Side-chain replacements in a minibinder against an Acinetobacter rudis DUF4279 protein

The target, a DUF4279 domain-containing protein from Acinetobacter rudis (possibly just one domain of it): MSFERSNDYLMEIEFCLNQSNELNSQMLLFLNVIEKKYLNSGRCLDITSDVKSFRVSCKGIVDSDNNTIINTFFAAIKDFKTAFVDSVNKGGNVDFSIYLWLLKASDTPQIDFNLERVQLLGEIGANLSFVVYTYDPE

The starting binder, 94 residues long: MTVVEVLKKKVLEKVSKEMSKEDVELAESLMDEYLEDLKDEPLTVETLEKAADQFSKKILEEVDADEIENMYLMAKTFVGVANELIEEVKKEQQ

Structure prediction before any mutation:
Amino acid sequence: MSFERSNDYLMEIEFCLNQSNELNSQMLLFLNVIEKKYLNSGRCLDITSDVKSFRVSCKGIVDSDNNTIINTFFAAIKDFKTAFVDSVNKGGNVDFSIYLWLLKASDTPQIDFNLERVQLLGEIGANLSFVVYTYDPE
Amino acid sequence: MTVVEVLKKKVLEKVSKEMSKEDVELAESLMDEYLEDLKDEPLTVETLEKAADQFSKKILEEVDADEIENMYLMAKTFVGVANELIEEVKKEQQ
């Protein structure tokens, strides 16, 4: 491990799509797959959607293996990749965001993206954002 | 081989490692039922896309919200296999 200790912090992973066309059946199935996979994970899952957009968020206290949460999201995104690629090719916007709430200024979390994950987001044309807060989340 | 034959083979290979024999048999039956209109169609990008969309639609319409996770795992696997095959077919056409 490249840093000295695991830290207490909250993490939110957010995946959003906004497009001019209606969500297709693959996108709706993706939302159901995420809901079923995370229903009893001990994380706060929030799924909102309308005819043309969705937002999926998973928030929880991060244990010593933050990559497990990220890997689970990427596995589902990968299986539905073509739907997201098509959306961006037609002018849609796809965002993948990670939010961190550090409980102490000395906290030094590490989030690793392997080559496969970086390539997947690039193939989709998705935006990647990191947002870090150094104050207790409410 | 037809689009359905290729999809069924690849999907069943993956899910048999994670599902009971009974659930694998159900998964095969659902693929046969939901893809009946494609049973004689060749493996193309178009038929793969239609299969993925149609299977997704049928699962959403017919699987109860309280159904077991295994049916959604199978559906996720099906869509994933279809999309991998689409990429392979596109590479061969270039």

The site lay on the target's helices, where hydrophobic Leu28, Leu29, Val33 and Phe80 sat among polar residues such as Ser25, Gln26, Asn32, Lys36 and Asp79. The binder met it mainly with helices 3 and 4. All structures and effects here came from a prediction model and may not reflect real binding.

The first trial was p.Ser56Met/p.Glu69Tyr, and the complex carrying it was predicted to be far less stable than the starting design. Binder Ser56, in helix 3, had nestled against the target's Ser25, Gln26 and Leu29, while Glu69 in helix 4 had no lasting contact. The variant could not be placed reliably. Methionine may have overfilled the space at 56, but the two replacements were never separated.

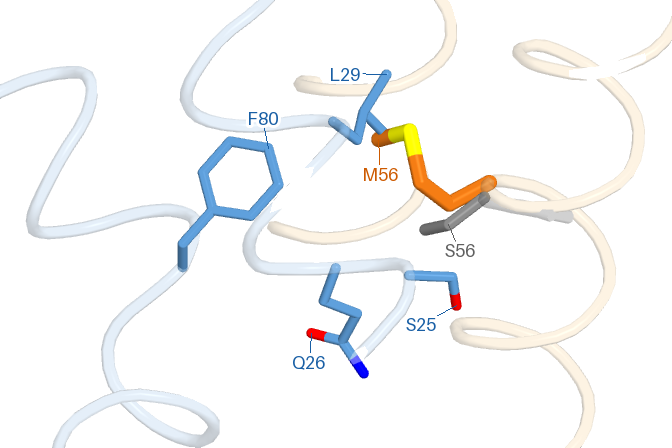
The p.Ser56Met variant laid onto the earlier pose near target Ser25, Gln26, Leu29 and Phe80, with the old side chain gray, the new one orange and target residues blue. The close-ups each come from a single predicted structure, whose polar contacts are dashed; the description keeps to bonds found in a majority of the models.

The next variant was p.Ile59Met, and its predicted affinity decreased relative to the running best. Binder Ile59, in helix 3, had only grazed the target's Leu29, yet methionine left the docking uncertain. Perhaps the branched isoleucine supported the binder's own packing better than a flexible chain could.

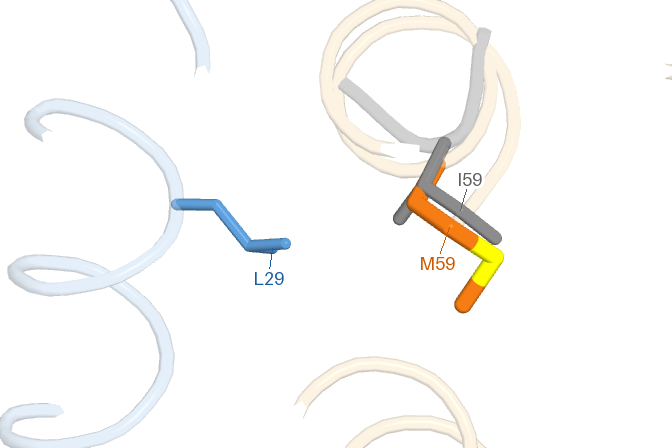
Binder p.Ile59Met beside target Leu29.

After p.Tyr72Phe, the modelled interface was much less stable. Binder Tyr72, in helix 4, had rested on the target's Leu29, Asn32 and Lys36, whereas phenylalanine gave no trustworthy binding mode. Only the hydroxyl had been removed, which suggested that a polar tip suited this partly polar patch, although no hydrogen bond from it was seen.

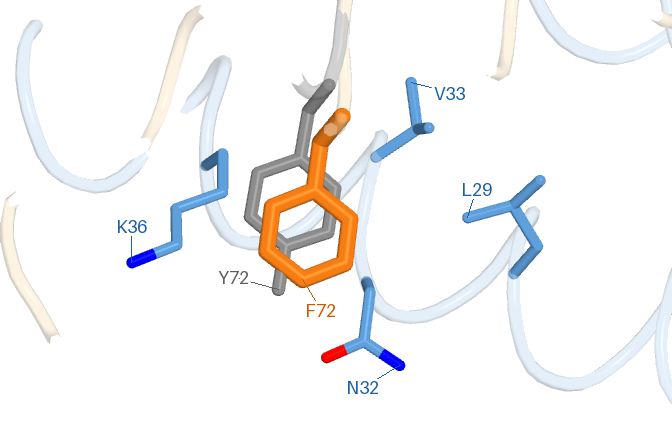
Binder p.Tyr72Phe with target Leu29, Asn32, Val33 and Lys36.

Taken on its own, p.Glu67Asn appeared to strongly disfavor predicted binding. Binder Glu67 lay in the loop before helix 4 with no persistent partner on the target, yet the variant had no dependable placement. The contacts did not explain this.

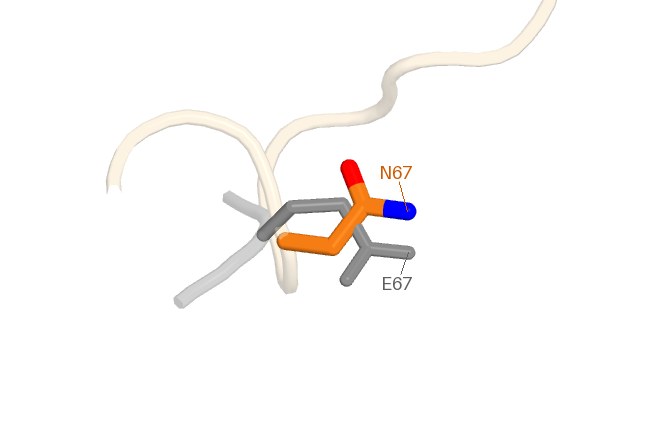
The p.Glu67Asn variant laid onto the earlier pose, with no target residue near enough to draw.

With p.Asp53Thr/p.Tyr72Ile introduced, the computed affinity fell. Binder Asp53, in helix 3, had hydrogen-bonded to the target's Gln26 and made a backbone hydrogen bond with Ser25. The pair shortened that side chain's polar reach and removed the ring at 72, and the docking became uncertain. Either change could have been responsible.

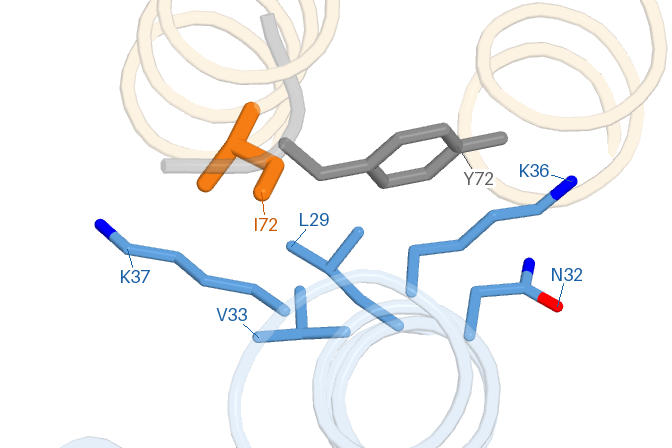
Binder p.Tyr72Ile with target Leu29, Asn32, Val33, Lys36 and Lys37.

Carrying p.Lys76Arg, the modelled complex appeared about as stable as the running best. Binder Lys76, in helix 4, had lain against the target's Val33, Ala76 and Asp79, forming a salt bridge with the aspartate. Arginine lost touch with target Ala76 but kept the rest, so one long cation seemed to serve as well as the other.

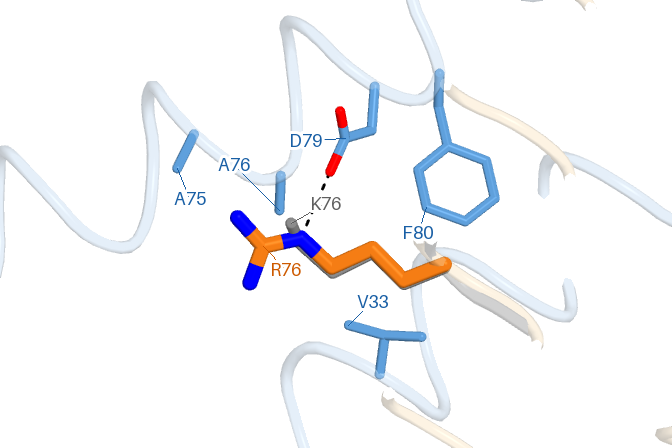
Binder p.Lys76Arg with target Val33, Ala75, Ala76, Asp79 and Phe80.

For p.Leu60Met/p.Asn83His, predicted affinity decreased sharply. Binder Leu60, in helix 3, had covered the target's Ser25, Leu28 and Leu29, and Asn83, in helix 4, had hydrogen-bonded to Thr82 and the backbone of Asp79. No convincing complex emerged. A floppier hydrophobe might have fitted less snugly, or a ring might have spoiled the amide's bonding geometry, but this trial could not tell them apart.

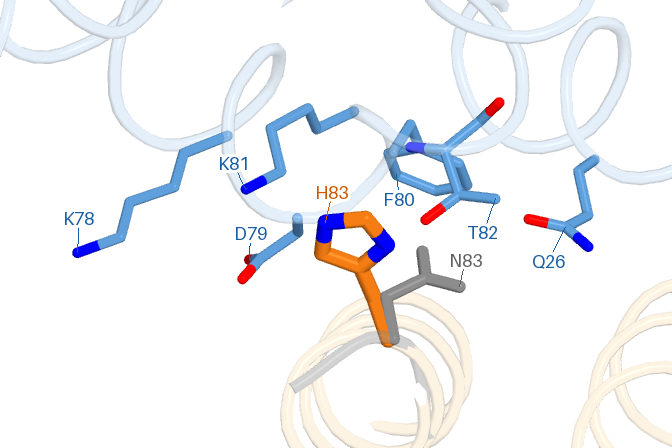
The p.Asn83His variant laid onto the earlier pose near target Asp79, Phe80, Lys81 and Thr82.

The interface after p.Glu13Ala/p.Met19Tyr was predicted to be much more stable, and this became the running best. Neither binder position, 13 in helix 1 or 19 in a loop, held a contact with the target before or after. Elsewhere, binder Asp66 gained a salt bridge to target Lys36. The effect was presumably indirect, perhaps through the binder's fold, and neither replacement could be credited alone.

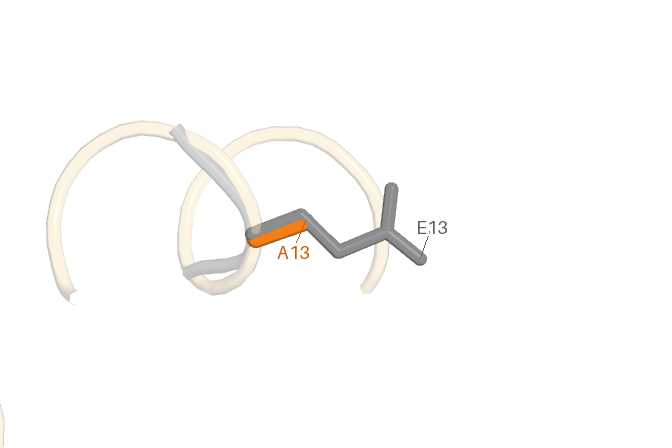
Binder p.Glu13Ala, with no target residue close enough to show.

By itself, p.Leu60Thr appeared to weigh heavily against binding in the model. Where leucine had sat firmly on the target's Ser25, Leu28 and Leu29, threonine merely brushed Leu29 and Asn32. Binder Asp53 regained a backbone hydrogen bond with target Ser25, but this did not compensate. A short, polar side chain probably left the target's leucines poorly covered.

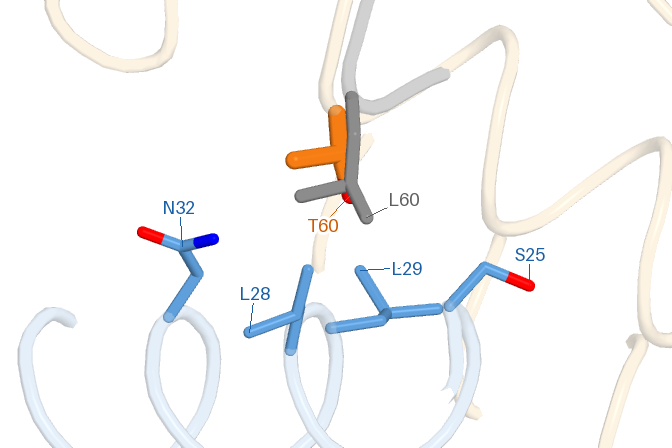
Binder p.Leu60Thr with target Ser25, Leu28, Leu29 and Asn32.

With p.Tyr72Trp introduced, the expected affinity fell steeply. Tryptophan leaned on the target's Leu29 and Asn32, just as tyrosine did in the running best, so the contacts alone did not account for the drop. Together with the phenylalanine result, it suggested that both the size and the hydroxyl of tyrosine mattered.

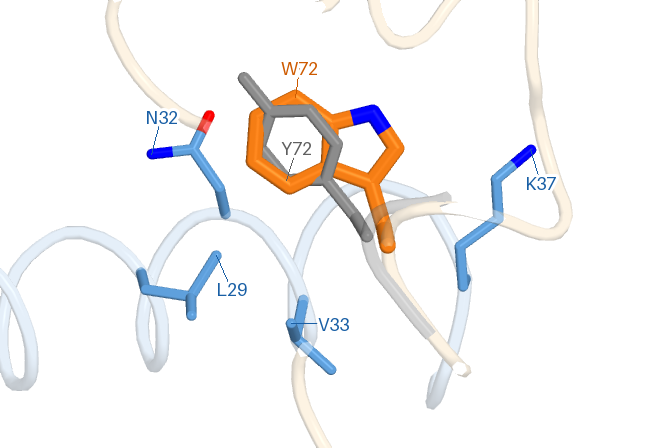
Binder p.Tyr72Trp with target Leu29, Asn32, Val33 and Lys37.

Carrying p.Ala65Pro/p.Gly80Trp, the complex appeared far less stable in the prediction. Binder Ala65, in the loop, had lightly touched target Lys36, and Gly80, in helix 4, had just reached target Asp79. The variant found no reliable position. Glycine lets helices approach closely and tryptophan could have wedged them apart, though proline also restricts a loop's backbone.

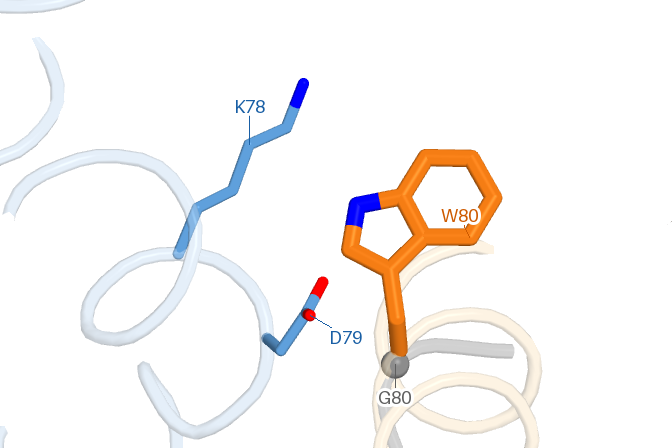
Binder p.Gly80Trp with target Lys78 and Asp79.

The variant p.Lys76Ala showed increased predicted affinity and became the running best, keeping the replacements at 13 and 19. The binder's lysine had by then been touching the target's Val33, Ala76, Asp79 and Phe80. Alanine gave up the Asp79 salt bridge and the contact with target Ala76, but still packed against Val33 and Phe80. Since arginine had gained nothing, a compact nonpolar group may have suited these hydrophobic neighbors better than a long charged one, whose salt bridge must repay the cost of shedding water.

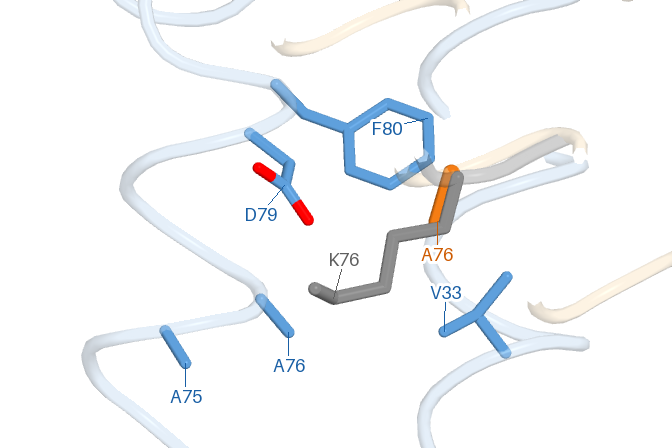
Binder p.Lys76Ala with target Val33, Ala75, Ala76, Asp79 and Phe80.

After p.Tyr34Phe/p.Glu88Lys, the modelled interface was plausibly as stable as before. Binder positions 34, in helix 2, and 88, in helix 4, stayed clear of the target, which may be why a lost hydroxyl and a reversed charge together counted for little.

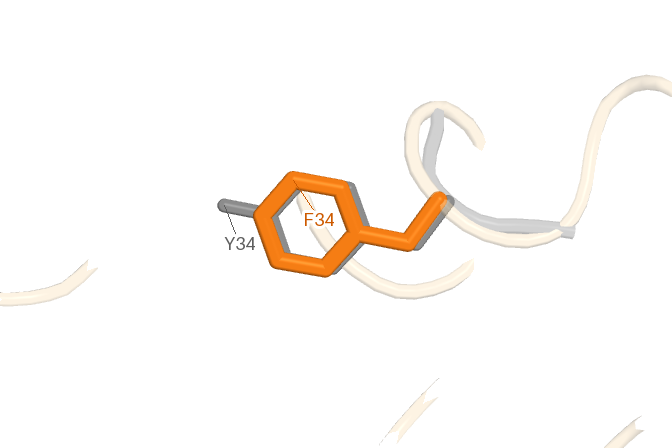
Binder p.Tyr34Phe, with no target residue in drawing range.

Taken alone, p.Thr47Ser was predicted to be roughly neutral for binding. The replacement removed a methyl group from binder helix 3, and neither side chain engaged the target.

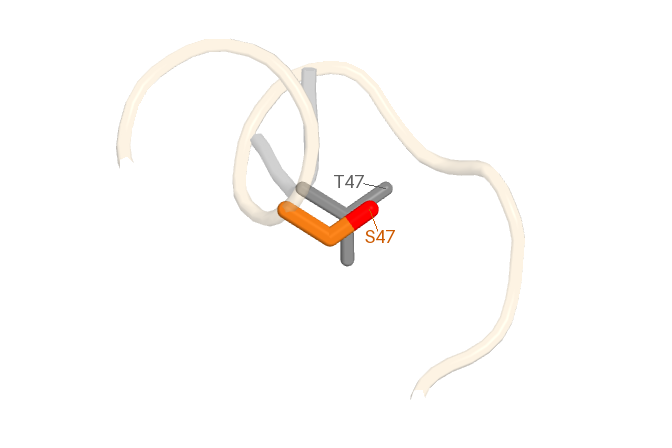
Binder p.Thr47Ser, with no target residue nearby to draw.

With p.Asp53Asn introduced, the computed affinity held about steady. Asparagine kept the hydrogen bond to target Gln26 and added a backbone one with Ser25. Hydrogen bonding therefore seemed to matter more here than negative charge.

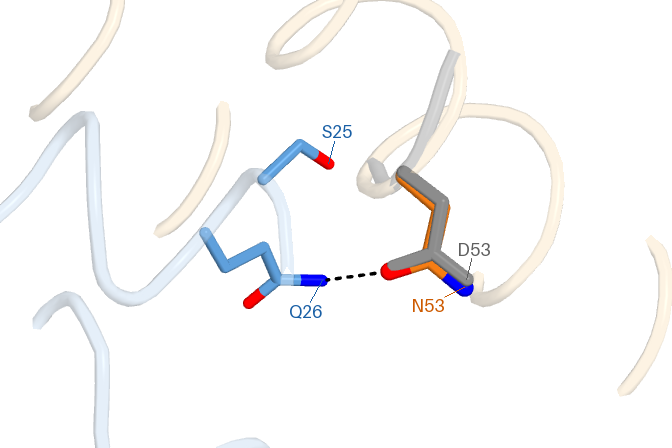
Binder p.Asp53Asn with target Ser25 and Gln26.

Carrying p.Tyr72Trp, now alongside alanine at binder position 76, the complex was predicted to be less stable than the running best. Tryptophan stayed on the target's Asn32 but lost the Leu29 packing that tyrosine had provided, consistent with the larger ring fitting awkwardly.

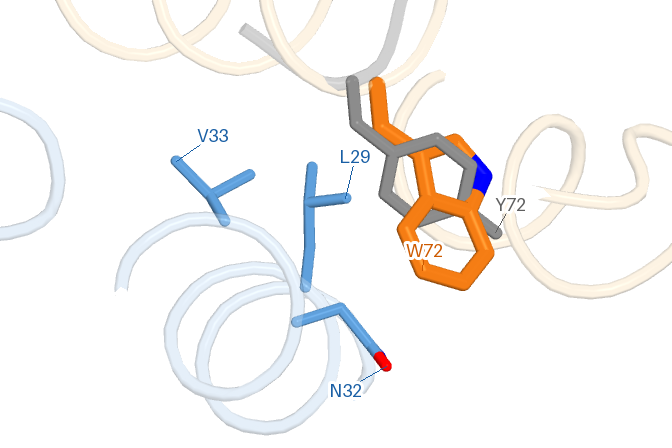
Binder p.Tyr72Trp with target Leu29, Asn32 and Val33.

For p.Ala65Pro alone, predicted affinity roughly matched the running best. The loop's faint contact with target Lys36 became a backbone hydrogen bond, without a clear benefit. This tolerance pointed to p.Gly80Trp as the likelier problem in the earlier pair, although the running best had changed in between.

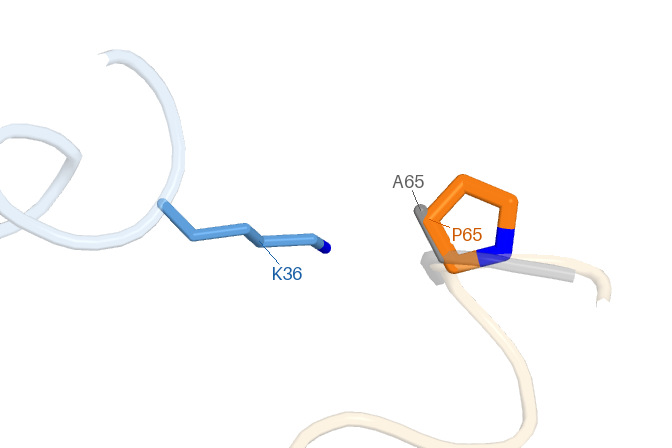
Binder p.Ala65Pro beside target Lys36.

The interface after p.Glu88Lys was expected to be about as stable as before. Neither glutamate nor lysine at this binder position formed a lasting contact with the target, in line with the earlier paired trial.

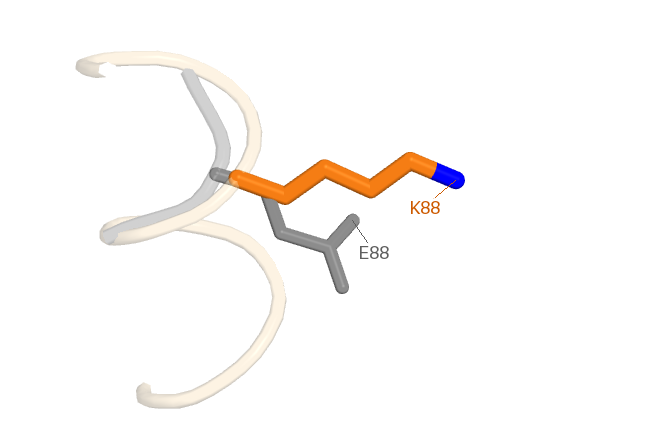
Binder p.Glu88Lys, with no target residue close enough to include.

On its own, p.Glu36Ser appeared neutral for predicted binding. Binder position 36, in helix 2, had no regular target partner with either residue, so its charge seemed dispensable.

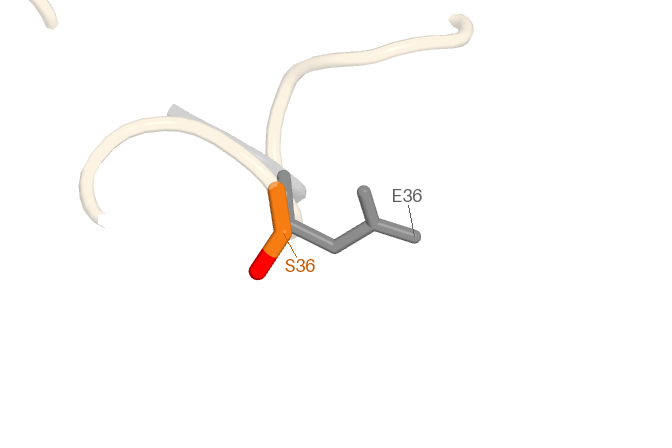
Binder p.Glu36Ser, with no target residue within drawing distance.

The best design overall was p.Glu13Ala/p.Met19Tyr/p.Lys76Ala, which had a confidently modelled interface and was predicted to bind far better than the start.

Its sequence: MTVVEVLKKKVLAKVSKEYSKEDVELAESLMDEYLEDLKDEPLTVETLEKAADQFSKKILEEVDADEIENMYLMAATFVGVANELIEEVKKEQQ

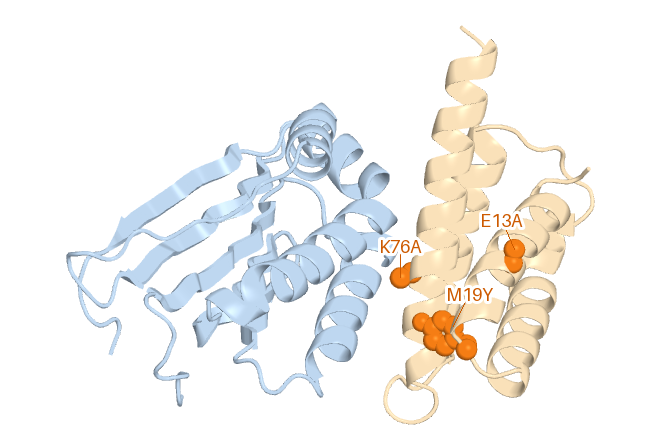
The whole final complex, with the target pale blue, the binder pale orange and the side chains that differ from the start as orange spheres.

For this target, the predictions favored close nonpolar packing bordered by polar contacts. Binder Leu60 covered target Leu28 and Leu29, and Tyr72 lay on Leu29 and Asn32, outperforming both phenylalanine and tryptophan. Alanine at binder position 76 was preferred over lysine against target Val33 and Phe80. Binder Ser56 and Ala75 also met target Leu29, Val79 met Phe80, and Leu73 met Lys37. Small residues at binder positions 56 and 80 looked safest, the glycine allowing a backbone-to-backbone hydrogen bond with target Asp79, though larger ones were only tried in pairs.

Around the edge, the models accepted aspartate or asparagine at binder position 53 for target Gln26, and retained binder Asn83 for Thr82 and the Asp79 backbone. Binder Asp66 paired with target Lys36 and Glu87 with Lys81, although Glu87 also sat near the like-charged target Glu123. The predictions argued against a short polar residue at binder position 60, another ring at 72, methionine at 59, asparagine at 67, and keeping a long cation at 76 just for its salt bridge. They also favored keeping binder Ala13 and Tyr19 together, even though neither held a contact with the target.